Side-chain replacements in an antibody Fv against a bacterial Sel1 repeat family protein

The starting design is an antibody Fv that sits on a mostly helical patch of a bacterial Sel1 repeat family protein. Every structure and every change in binding described here is a prediction, with no measurement behind it.

Target sequence: MNLQEFKNRLAANNPPQDIPLPLQALWYEAKGDWDQAHHLAQSAGDAAGAWVHAYLHRKEGDLSNAAYWYSRAGKTVSQLPLKAEWEEITQALLQQQS

Starting design: VH: QVQLQESGPGLVKPSETLSLTCTVSGFSISDDNWHWVRQAPGKGLEWLGVIETRGITFYNTPFTSRLTISVDTSKNQFSLKLSSVTAADTAVYYCARQRSGGFNHWGQGTLVTVSS VL: EIVLTQSPDFQSVTPKEKVTITCRASQSVDELLHWYQQKPDQSPKLLIKHASTLASGIPSRFSGSGSGTDFTLTINSLEAEDAATYYCQQSDNQLRTFGQGTKLEIK

Predicted starting complex, target first:
Amino acid sequence: MNLQEFKNRLAANNPPQDIPLPLQALWYEAKGDWDQAHHLAQSAGDAAGAWVHAYLHRKEGDLSNAAYWYSRAGKTVSQLPLKAEWEEITQALLQQQS
Amino acid sequence: QVQLQESGPGLVKPSETLSLTCTVSGFSISDDNWHWVRQAPGKGLEWLGVIETRGITFYNTPFTSRLTISVDTSKNQFSLKLSSVTAADTAVYYCARQRSGGFNHWGQGTLVTVSS
Amino acid sequence: EIVLTQSPDFQSVTPKEKVTITCRASQSVDELLHWYQQKPDQSPKLLIKHASTLASGIPSRFSGSGSGTDFTLTINSLEAEDAATYYCQQSDNQLRTFGQGTKLEIK
């Protein structure tokens, strides 16, 4: 699945169920459900989940918690616009599936 | 279902410390960001500071030497101490919760008057 | 310090009219700009988060737009209950700031 196909799935009522939890979290965040996105990212327990978790806290405005989760993901704090970071993370995680 | 309630003395003498507590019900205080905001009579909103989920604090620049925000997780409370108060510190003080975005829950506010 | 400047400071409006309030940031805040309504003797209430997302329970006559430095709050068909002061607030910086407020009075 590429980024455009993932974006097309935002028209559905539910995310693709056969993708990892961090990608499902990004789907929910794009639909405006921050709480479900946060739950899924937290439940993933891996570096991909930590990266999405960091993004969610940056969007929330919890800047110290975001920095903690970027560190757990092995990333520096993003300086991209939030929408551009969402695309960066989504693209990277979709490529890891291939 | 989340409720915030400010409590503390409504009258404080100049040069003393203003001390307020925000009691949180309906949710654990350790999960979110907790703010203090004030509003002098007839004036706009002034952000004072925050204690973030990880316990890190940030204070508005004029208050960095006078302001302390702390949390007591066992009582589900967070508090404000503002030292060396003057009449300029007379205001309604609000506590507020930040989750998923802006300040989505606010206390009712408490008026604190600084006067002899 | 990120300064938020609202316009106008005050506006008297007729019910059912469209009202536009602007907020200009002294530097980019991305989409991390939020709008609040405060009625007399009440606490502020979140209306719009992240420039354009309605908060829970807010009527659809309210909408927000913008990113970067220029933001707009729109009320498409005013109701008498919308008489209030409106504030923008940014959370792009560790030091959050509010705009000075815009007071709406409804005839």
């Amino acid at each position: 699945m590429n980024l455009q196909e993932f974006k097309n799935r935002l028209a559905a009522n539910n995310p693709p169920q056969d993708i990892p939890l961090p990608l499902q979290a990004l789907w929910y965040e794009a639909k405006g459900d921050w709480d479900q996105a946060h739950h899924l990212a937290q439940s993933a327990g891996d570096a991909a989940g930590a990266w999405v978790h960091a993004y969610l806290h940056r969007k929330e405005g919890d800047l110290s918690n975001a920095a903690y989760w970027y560190s757990r993901a092995g990333k520096t704090v993003s300086q991209l616009p939030l929408k551009a970071e969402w695309e960066e993370i989504t693209q990277a995680l979709l490529q890891q599936q291939s | 279902q989340v409720q915030l309630q400010e409590s503390g003395p409504g009258l404080v003498k100049p040069s003393e410390t203003l001390s307020l507590t925000c009691t949180v019900s309906g949710f654990s205080i350790s999960d979110d960001n907790w703010h203090w905001v004030r509003q002098a009579p007839g004036k706009g909103l002034e952000w004072l500071g925050v204690i973030e989920t990880r316990g890190i604090t940030f204070y508005n620049t004029p208050f960095t030497s006078r302001l302390t925000i702390s949390v007591d997780t066992s009582k589900n409370q967070f508090s404000l101490k503002l030292s060396s108060v003057t009449a300029a510190d007379t205001a309604v003080y609000y506590c507020a919760r930040q989750r998923s975005g802006g300040f989505n829950h606010w206390g009712q506010g408490t008026l604190v008057t600084v006067s002899s | 310090e990120i300064v938020l400047t609202q316009s106008p400071d005050f506006q008297s409006v007729t019910p059912k009219e469209k009202v536009t309030i602007t907020c200009r940031a002294s530097q980019s805040v991305d989409e991390l700009l939020h709008w609040y309504q405060q009625k007399p003797d009440q606490s502020p209430k979140l209306l719009i988060k992240h420039a354009s997302t309605l908060a829970s329970g807010i009527p659809s006559r309210f909408s927000g737009s913008g990113s970067g430095t220029d933001f707009t709050l729109t009320i498409n068909s005013l109701e008498a209950e919308d008489a209030a002061t409106y504030y923008c607030q940014q959370s792009d910086n560790q030091l959050r700031t509010f705009g000075q407020g815009t007071k709406l009075e409804i005839k």

Numbering runs sequentially along each chain, and binder residues are marked heavy or light. Heavy CDR-H1 and CDR-H2 meet target Asp62, in a loop, and CDR-H2 continues along the helix that follows, as far as Tyr68. CDR-H3 reaches target Trp34, Asp35 and Glu60. The light chain covers target Lys59, Gly61 and the stretch from Pro81 to Lys83. Each candidate is made from, and compared with, the best design so far, called the reference.

1. The candidate carries heavy p.Gln98Asn, in CDR-H3, where glutamine hydrogen-bonds to the backbone of target Glu60. The replacement is predicted to stabilize the complex and enters the reference. Asparagine keeps that bond, and light Glu31 gains a salt bridge to target Lys59. The shorter amide may do the same job with less flexibility to lose on binding.

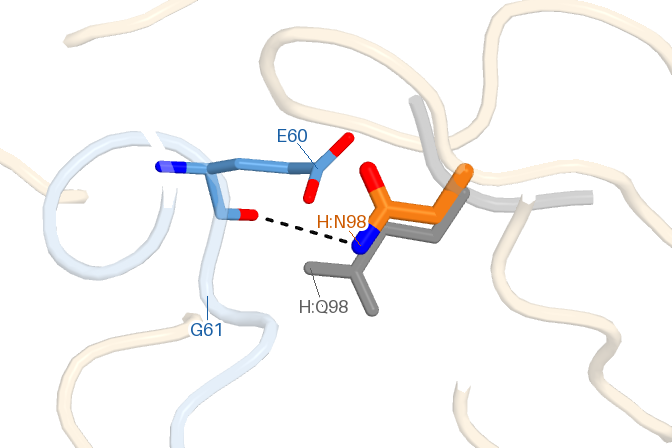
Heavy p.Gln98Asn with target Glu60 and Gly61, showing the old side chain in gray, the new one in orange and target residues in blue. Throughout, dashed lines are the polar contacts of just the one model drawn; the text counts only contacts that most of the models share.

2. Heavy p.Glu52His replaces a CDR-H2 glutamate that lies against target Asp62, despite their like charges, and hydrogen-bonds to the side chain and backbone of target Ser64. By the score, this candidate is far inferior. Histidine hydrogen-bonds to Asp62 but lets go of Ser64. Heavy Asn33 and Thr53 also lose their contacts with Asp62, and heavy Arg54 stops resting on target Asn65. Relieving the repulsion apparently does not repay the damage to this network.

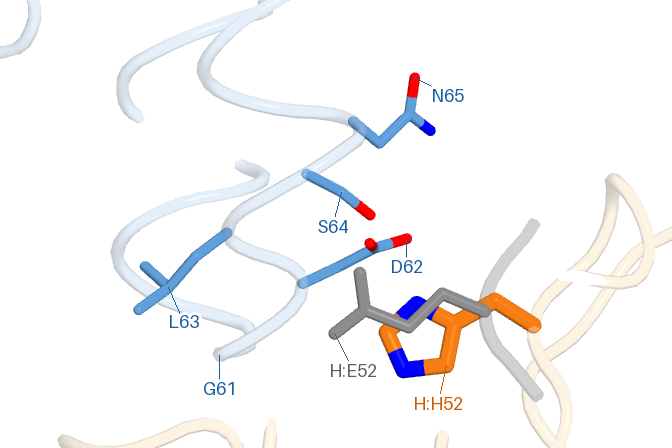
Heavy p.Glu52His with target residues Gly61 through Asn65.

3. Heavy p.Arg54Lys + light p.Leu32Asn alters both chains. The arginine hydrogen-bonds to target Asn65 and lies against it and Tyr68, while the leucine nestles against target Lys59 and Leu82. The pair is predicted to destabilize the complex and is dropped. Lysine keeps the packing without the hydrogen bond, and asparagine only grazes the leucine's partners. The backbone bond from heavy Ser100 to target Glu60 also disappears. Either replacement could be responsible.

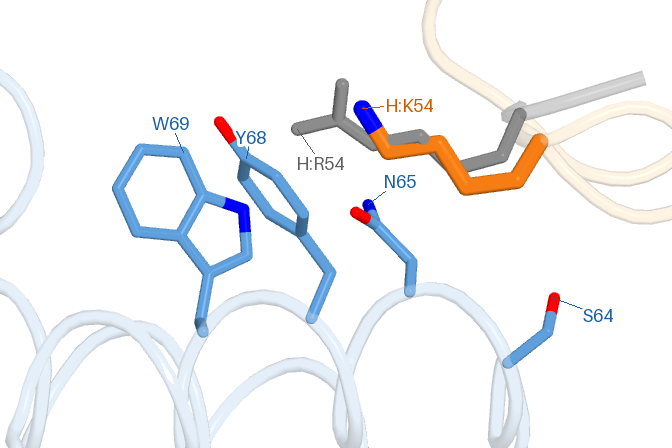
Heavy p.Arg54Lys with target Ser64, Asn65, Tyr68 and Trp69.

4. In heavy p.Ser100Ala + light p.Asp92Tyr, the outgoing serine rests on target Trp34 and hydrogen-bonds through its backbone to target Glu60, whereas the aspartate just brushes target Leu63. The candidate is superior by the score, and both replacements are carried forward. Alanine preserves the serine's contacts, so the hydroxyl seems dispensable, and tyrosine stays at the fringe of Leu63. A less polar neighbor for Trp34 might help, as might less negative charge near an acidic target loop, but the effects cannot be separated.

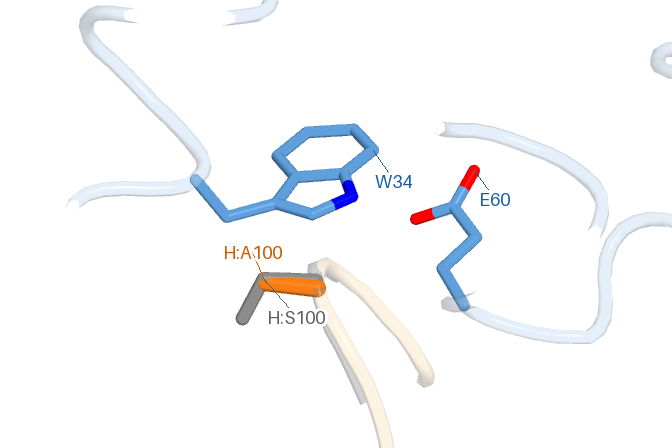
Heavy p.Ser100Ala with target Trp34 and Glu60.

5. Heavy p.Glu52Asp + light p.Gln94Phe shortens the glutamate that holds target Ser64 and replaces a CDR-L3 glutamine lying against target Leu63. A large destabilization is predicted, so the reference stands. Aspartate still bonds to the Ser64 side chain but misses its backbone, and remains close to the like charge of target Asp62. Heavy Thr53 loses its bond to Asp62. Phenylalanine touches both Leu63 and Ser64. Although its share is unknown, a plausible reading is that the shorter acid keeps the repulsion while losing useful reach.

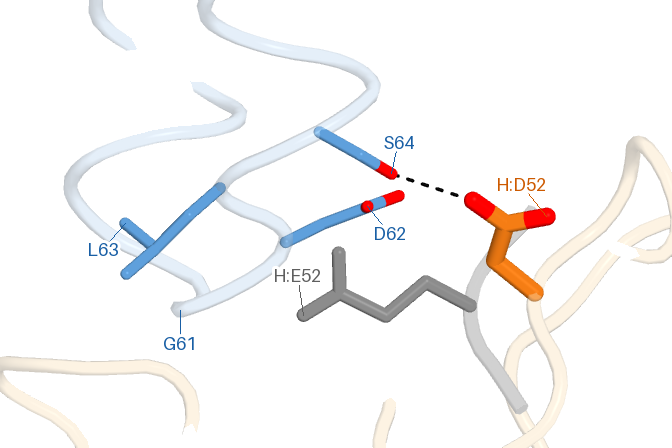
Heavy p.Glu52Asp with target Gly61, Asp62, Leu63 and Ser64.

6. Heavy p.Glu52Arg + light p.Arg96Leu reverses the charge beside target Asp62 and Ser64, and replaces a CDR-L3 arginine that hydrogen-bonds to the backbone of target Gly61. The result is far inferior by the score. The new heavy arginine forms a salt bridge with Asp62 and bonds to the Gly61 backbone, but the Ser64 bonds vanish, as does the bond from heavy Thr53 to Asp62. Light Leu96 finds no lasting partner. These combined losses probably outweigh the new charge pair.

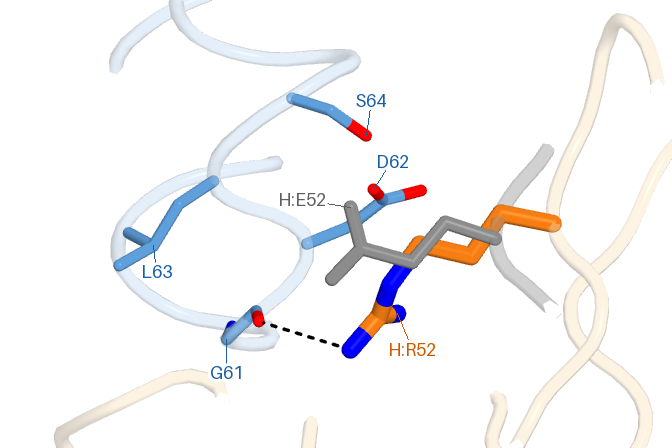
Heavy p.Glu52Arg with target Gly61, Asp62, Leu63 and Ser64.

7. Light p.Leu32Glu + light p.Arg96Ser exchanges the leucine against target Lys59 and Leu82 and the arginine bonded to target Gly61. Together they are predicted to destabilize the complex greatly. Glutamate touches Leu82 but forms no salt bridge with Lys59, serine makes no stable contact, and light Asp30 loses its bond to the Leu82 backbone. Poorer nonpolar packing and the missing Gly61 bond may both contribute.

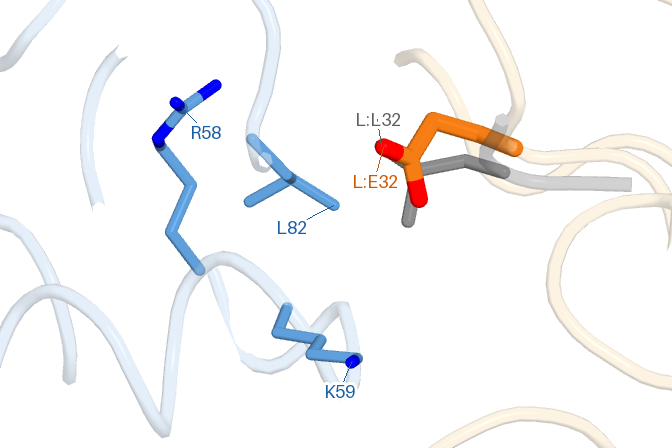
Light p.Leu32Glu with target Arg58, Lys59 and Leu82.

8. Heavy p.Arg54Lys now appears alone, at the CDR-H2 position that contacts target Asn65 and Tyr68. The score places it far below the reference. Lysine still lies against both residues, but the hydrogen bond to Asn65 is gone. Since the charge is unchanged, the reach and bonding geometry of arginine's flat guanidinium group are likely what matter.

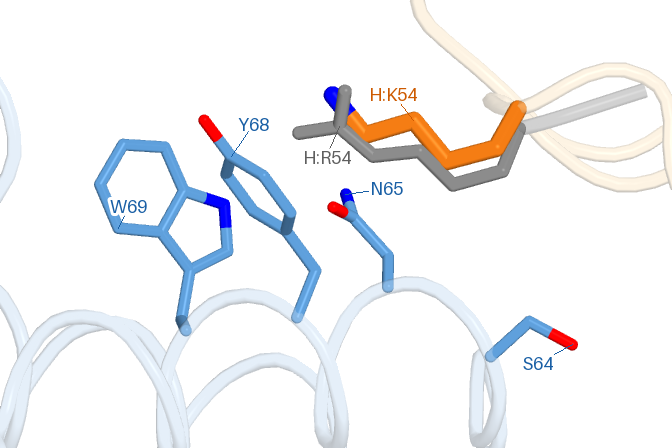
Heavy p.Arg54Lys with target Ser64, Asn65, Tyr68 and Trp69.

9. Light p.His50Tyr changes a CDR-L2 histidine that leans on target Lys59 and hydrogen-bonds to its backbone. The replacement is predicted to destabilize the complex sharply. Tyrosine makes the same kinds of contact, so the contacts do not explain the result. Its larger ring may simply fit less comfortably.

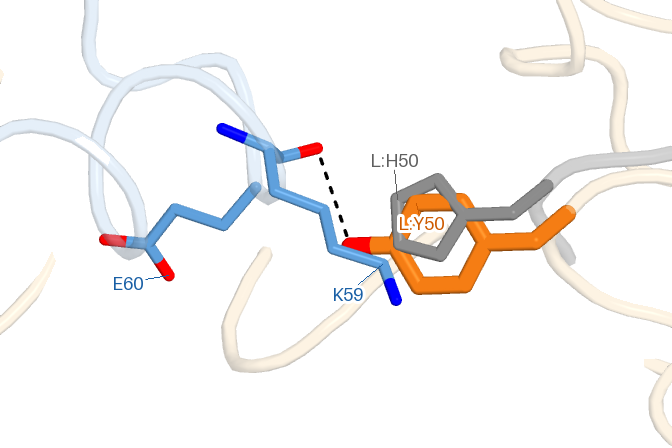
Light p.His50Tyr with target Lys59 and Glu60.

10. Light p.Glu31His replaces a CDR-L1 glutamate that, in the current reference, touches target Leu82 and forms a salt bridge with target Lys83. This candidate is far inferior by the score. Histidine holds no persistent contact with the target. Being mostly neutral, it presumably cannot substitute for a carboxylate beside the lysine.

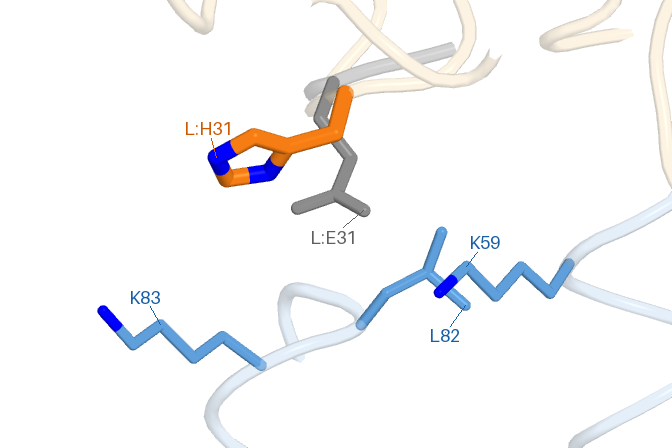
Light p.Glu31His with target Lys59, Leu82 and Lys83.

11. Heavy p.Asn33His + light p.Ser91Ile enlarges a CDR-H1 asparagine set against target Asp62 and a CDR-L3 serine that scarcely reaches target Gly61. The complex is predicted to be much less stable. Histidine hydrogen-bonds to Asp62 and isoleucine meets target Glu60. However, heavy Glu52 loses its bond to the target Ser64 backbone, heavy Thr53 its bond to Asp62, and heavy Arg54 its packing against target Asn65. Added bulk at either site may displace CDR-H2.

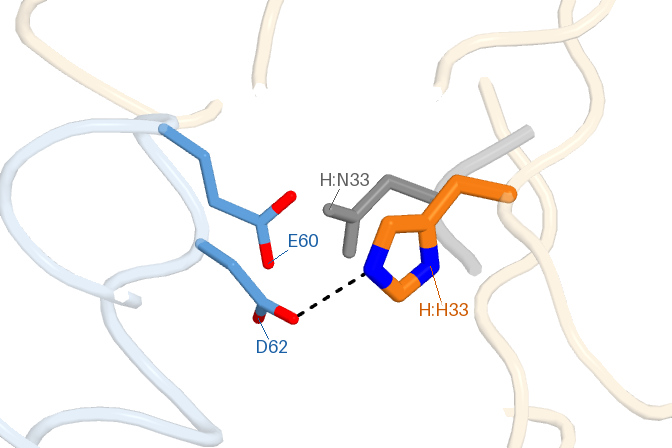
Heavy p.Asn33His with target Glu60 and Asp62.

12. Heavy p.Phe103Leu alters a CDR-H3 residue with no sustained target contact. Superior by the score, the candidate becomes the reference. Leucine does not engage the target either, so the contacts offer no explanation. An indirect effect on how the loop or the paired domains settle is possible.

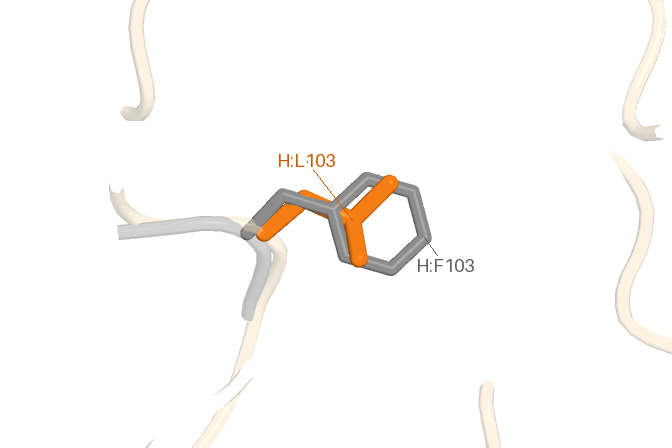
Heavy p.Phe103Leu, with no target residue near enough to be drawn.

13. Heavy p.Asn33Gly removes the side chain that sits against target Asp62. It is predicted to destabilize the complex strongly. Glycine makes no lasting contact, and a new contact between heavy Thr53 and target Asn65 does not make up for it. A gap beside Asp62 and a more flexible backbone are both likely costs.

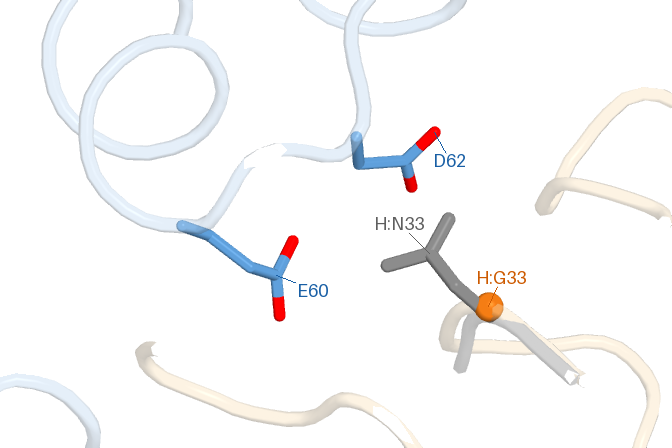
Heavy p.Asn33Gly with target Glu60 and Asp62.

14. Heavy p.Arg54Lys is applied to the reference containing heavy Leu103, where the arginine still contacts target Asn65 and Tyr68. The candidate is inferior by the score. Once more lysine retains the packing and forfeits the hydrogen bond to Asn65. The size of the penalty varies between references, but its recurrence suggests that this bond is useful.

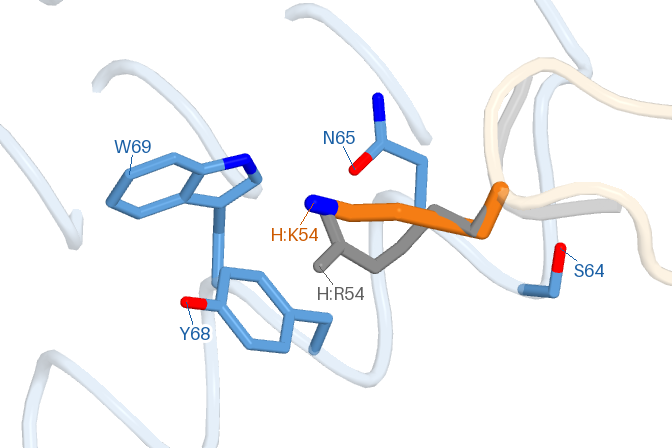
Heavy p.Arg54Lys with target Ser64, Asn65, Tyr68 and Trp69.

15. Light p.His50Glu + light p.Tyr92Met replaces the histidine that touches target Lys59 and bonds to its backbone, along with the tyrosine at the edge of target Leu63. Predicted stability is essentially unchanged, and the reference is kept. Glutamate stays against Lys59 and trades the backbone bond for a salt bridge, while methionine only skims Leu63. The trade may be an even one, or the replacements may offset each other.

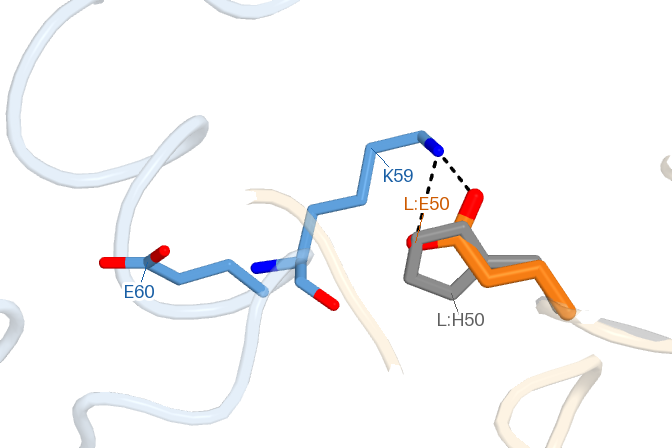
Light p.His50Glu with target Lys59 and Glu60.

The best design overall is candidate 12, which carries heavy p.Gln98Asn + heavy p.Ser100Ala + heavy p.Phe103Leu + light p.Asp92Tyr. It is far superior to the starting design by the score, and its interface is predicted with confidence.

Final design: VH: QVQLQESGPGLVKPSETLSLTCTVSGFSISDDNWHWVRQAPGKGLEWLGVIETRGITFYNTPFTSRLTISVDTSKNQFSLKLSSVTAADTAVYYCARNRAGGLNHWGQGTLVTVSS VL: EIVLTQSPDFQSVTPKEKVTITCRASQSVDELLHWYQQKPDQSPKLLIKHASTLASGIPSRFSGSGSGTDFTLTINSLEAEDAATYYCQQSYNQLRTFGQGTKLEIK

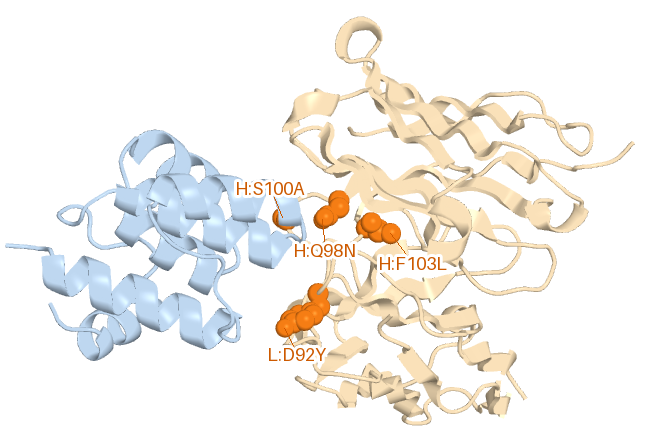
The whole final complex, with the target in pale blue, the binder in pale orange and the side chains that differ from the start as orange spheres.

Against this target, the predictions favor a well-fitted polar network from target Gly61 to Asn65. That means heavy Asn33 and Thr53 at Asp62, a glutamate at heavy 52 to reach Ser64, and an arginine at heavy 54 to bond with Asn65. Light Arg96 probably contributes through the Gly61 backbone, though it is only ever replaced alongside another residue. In CDR-H3, the favored set is asparagine at heavy 98 for the target Glu60 backbone, a small residue at heavy 100 against target Trp34, and leucine at heavy 103. Heavy Arg99 pairs with target Asp35 but is never varied.

On the light chain, the predictions favor an acid at 31 for target Lys83 and, less certainly, leucine at 32 against target Lys59 and Leu82 and an uncharged residue at 92. Light 50 accepts histidine and perhaps glutamate beside Lys59. The predictions disfavor tyrosine at light 50, histidine at light 31, glycine at heavy 33, lysine at heavy 54, and new bonds to target Asp62 that come at the expense of the hold on Ser64.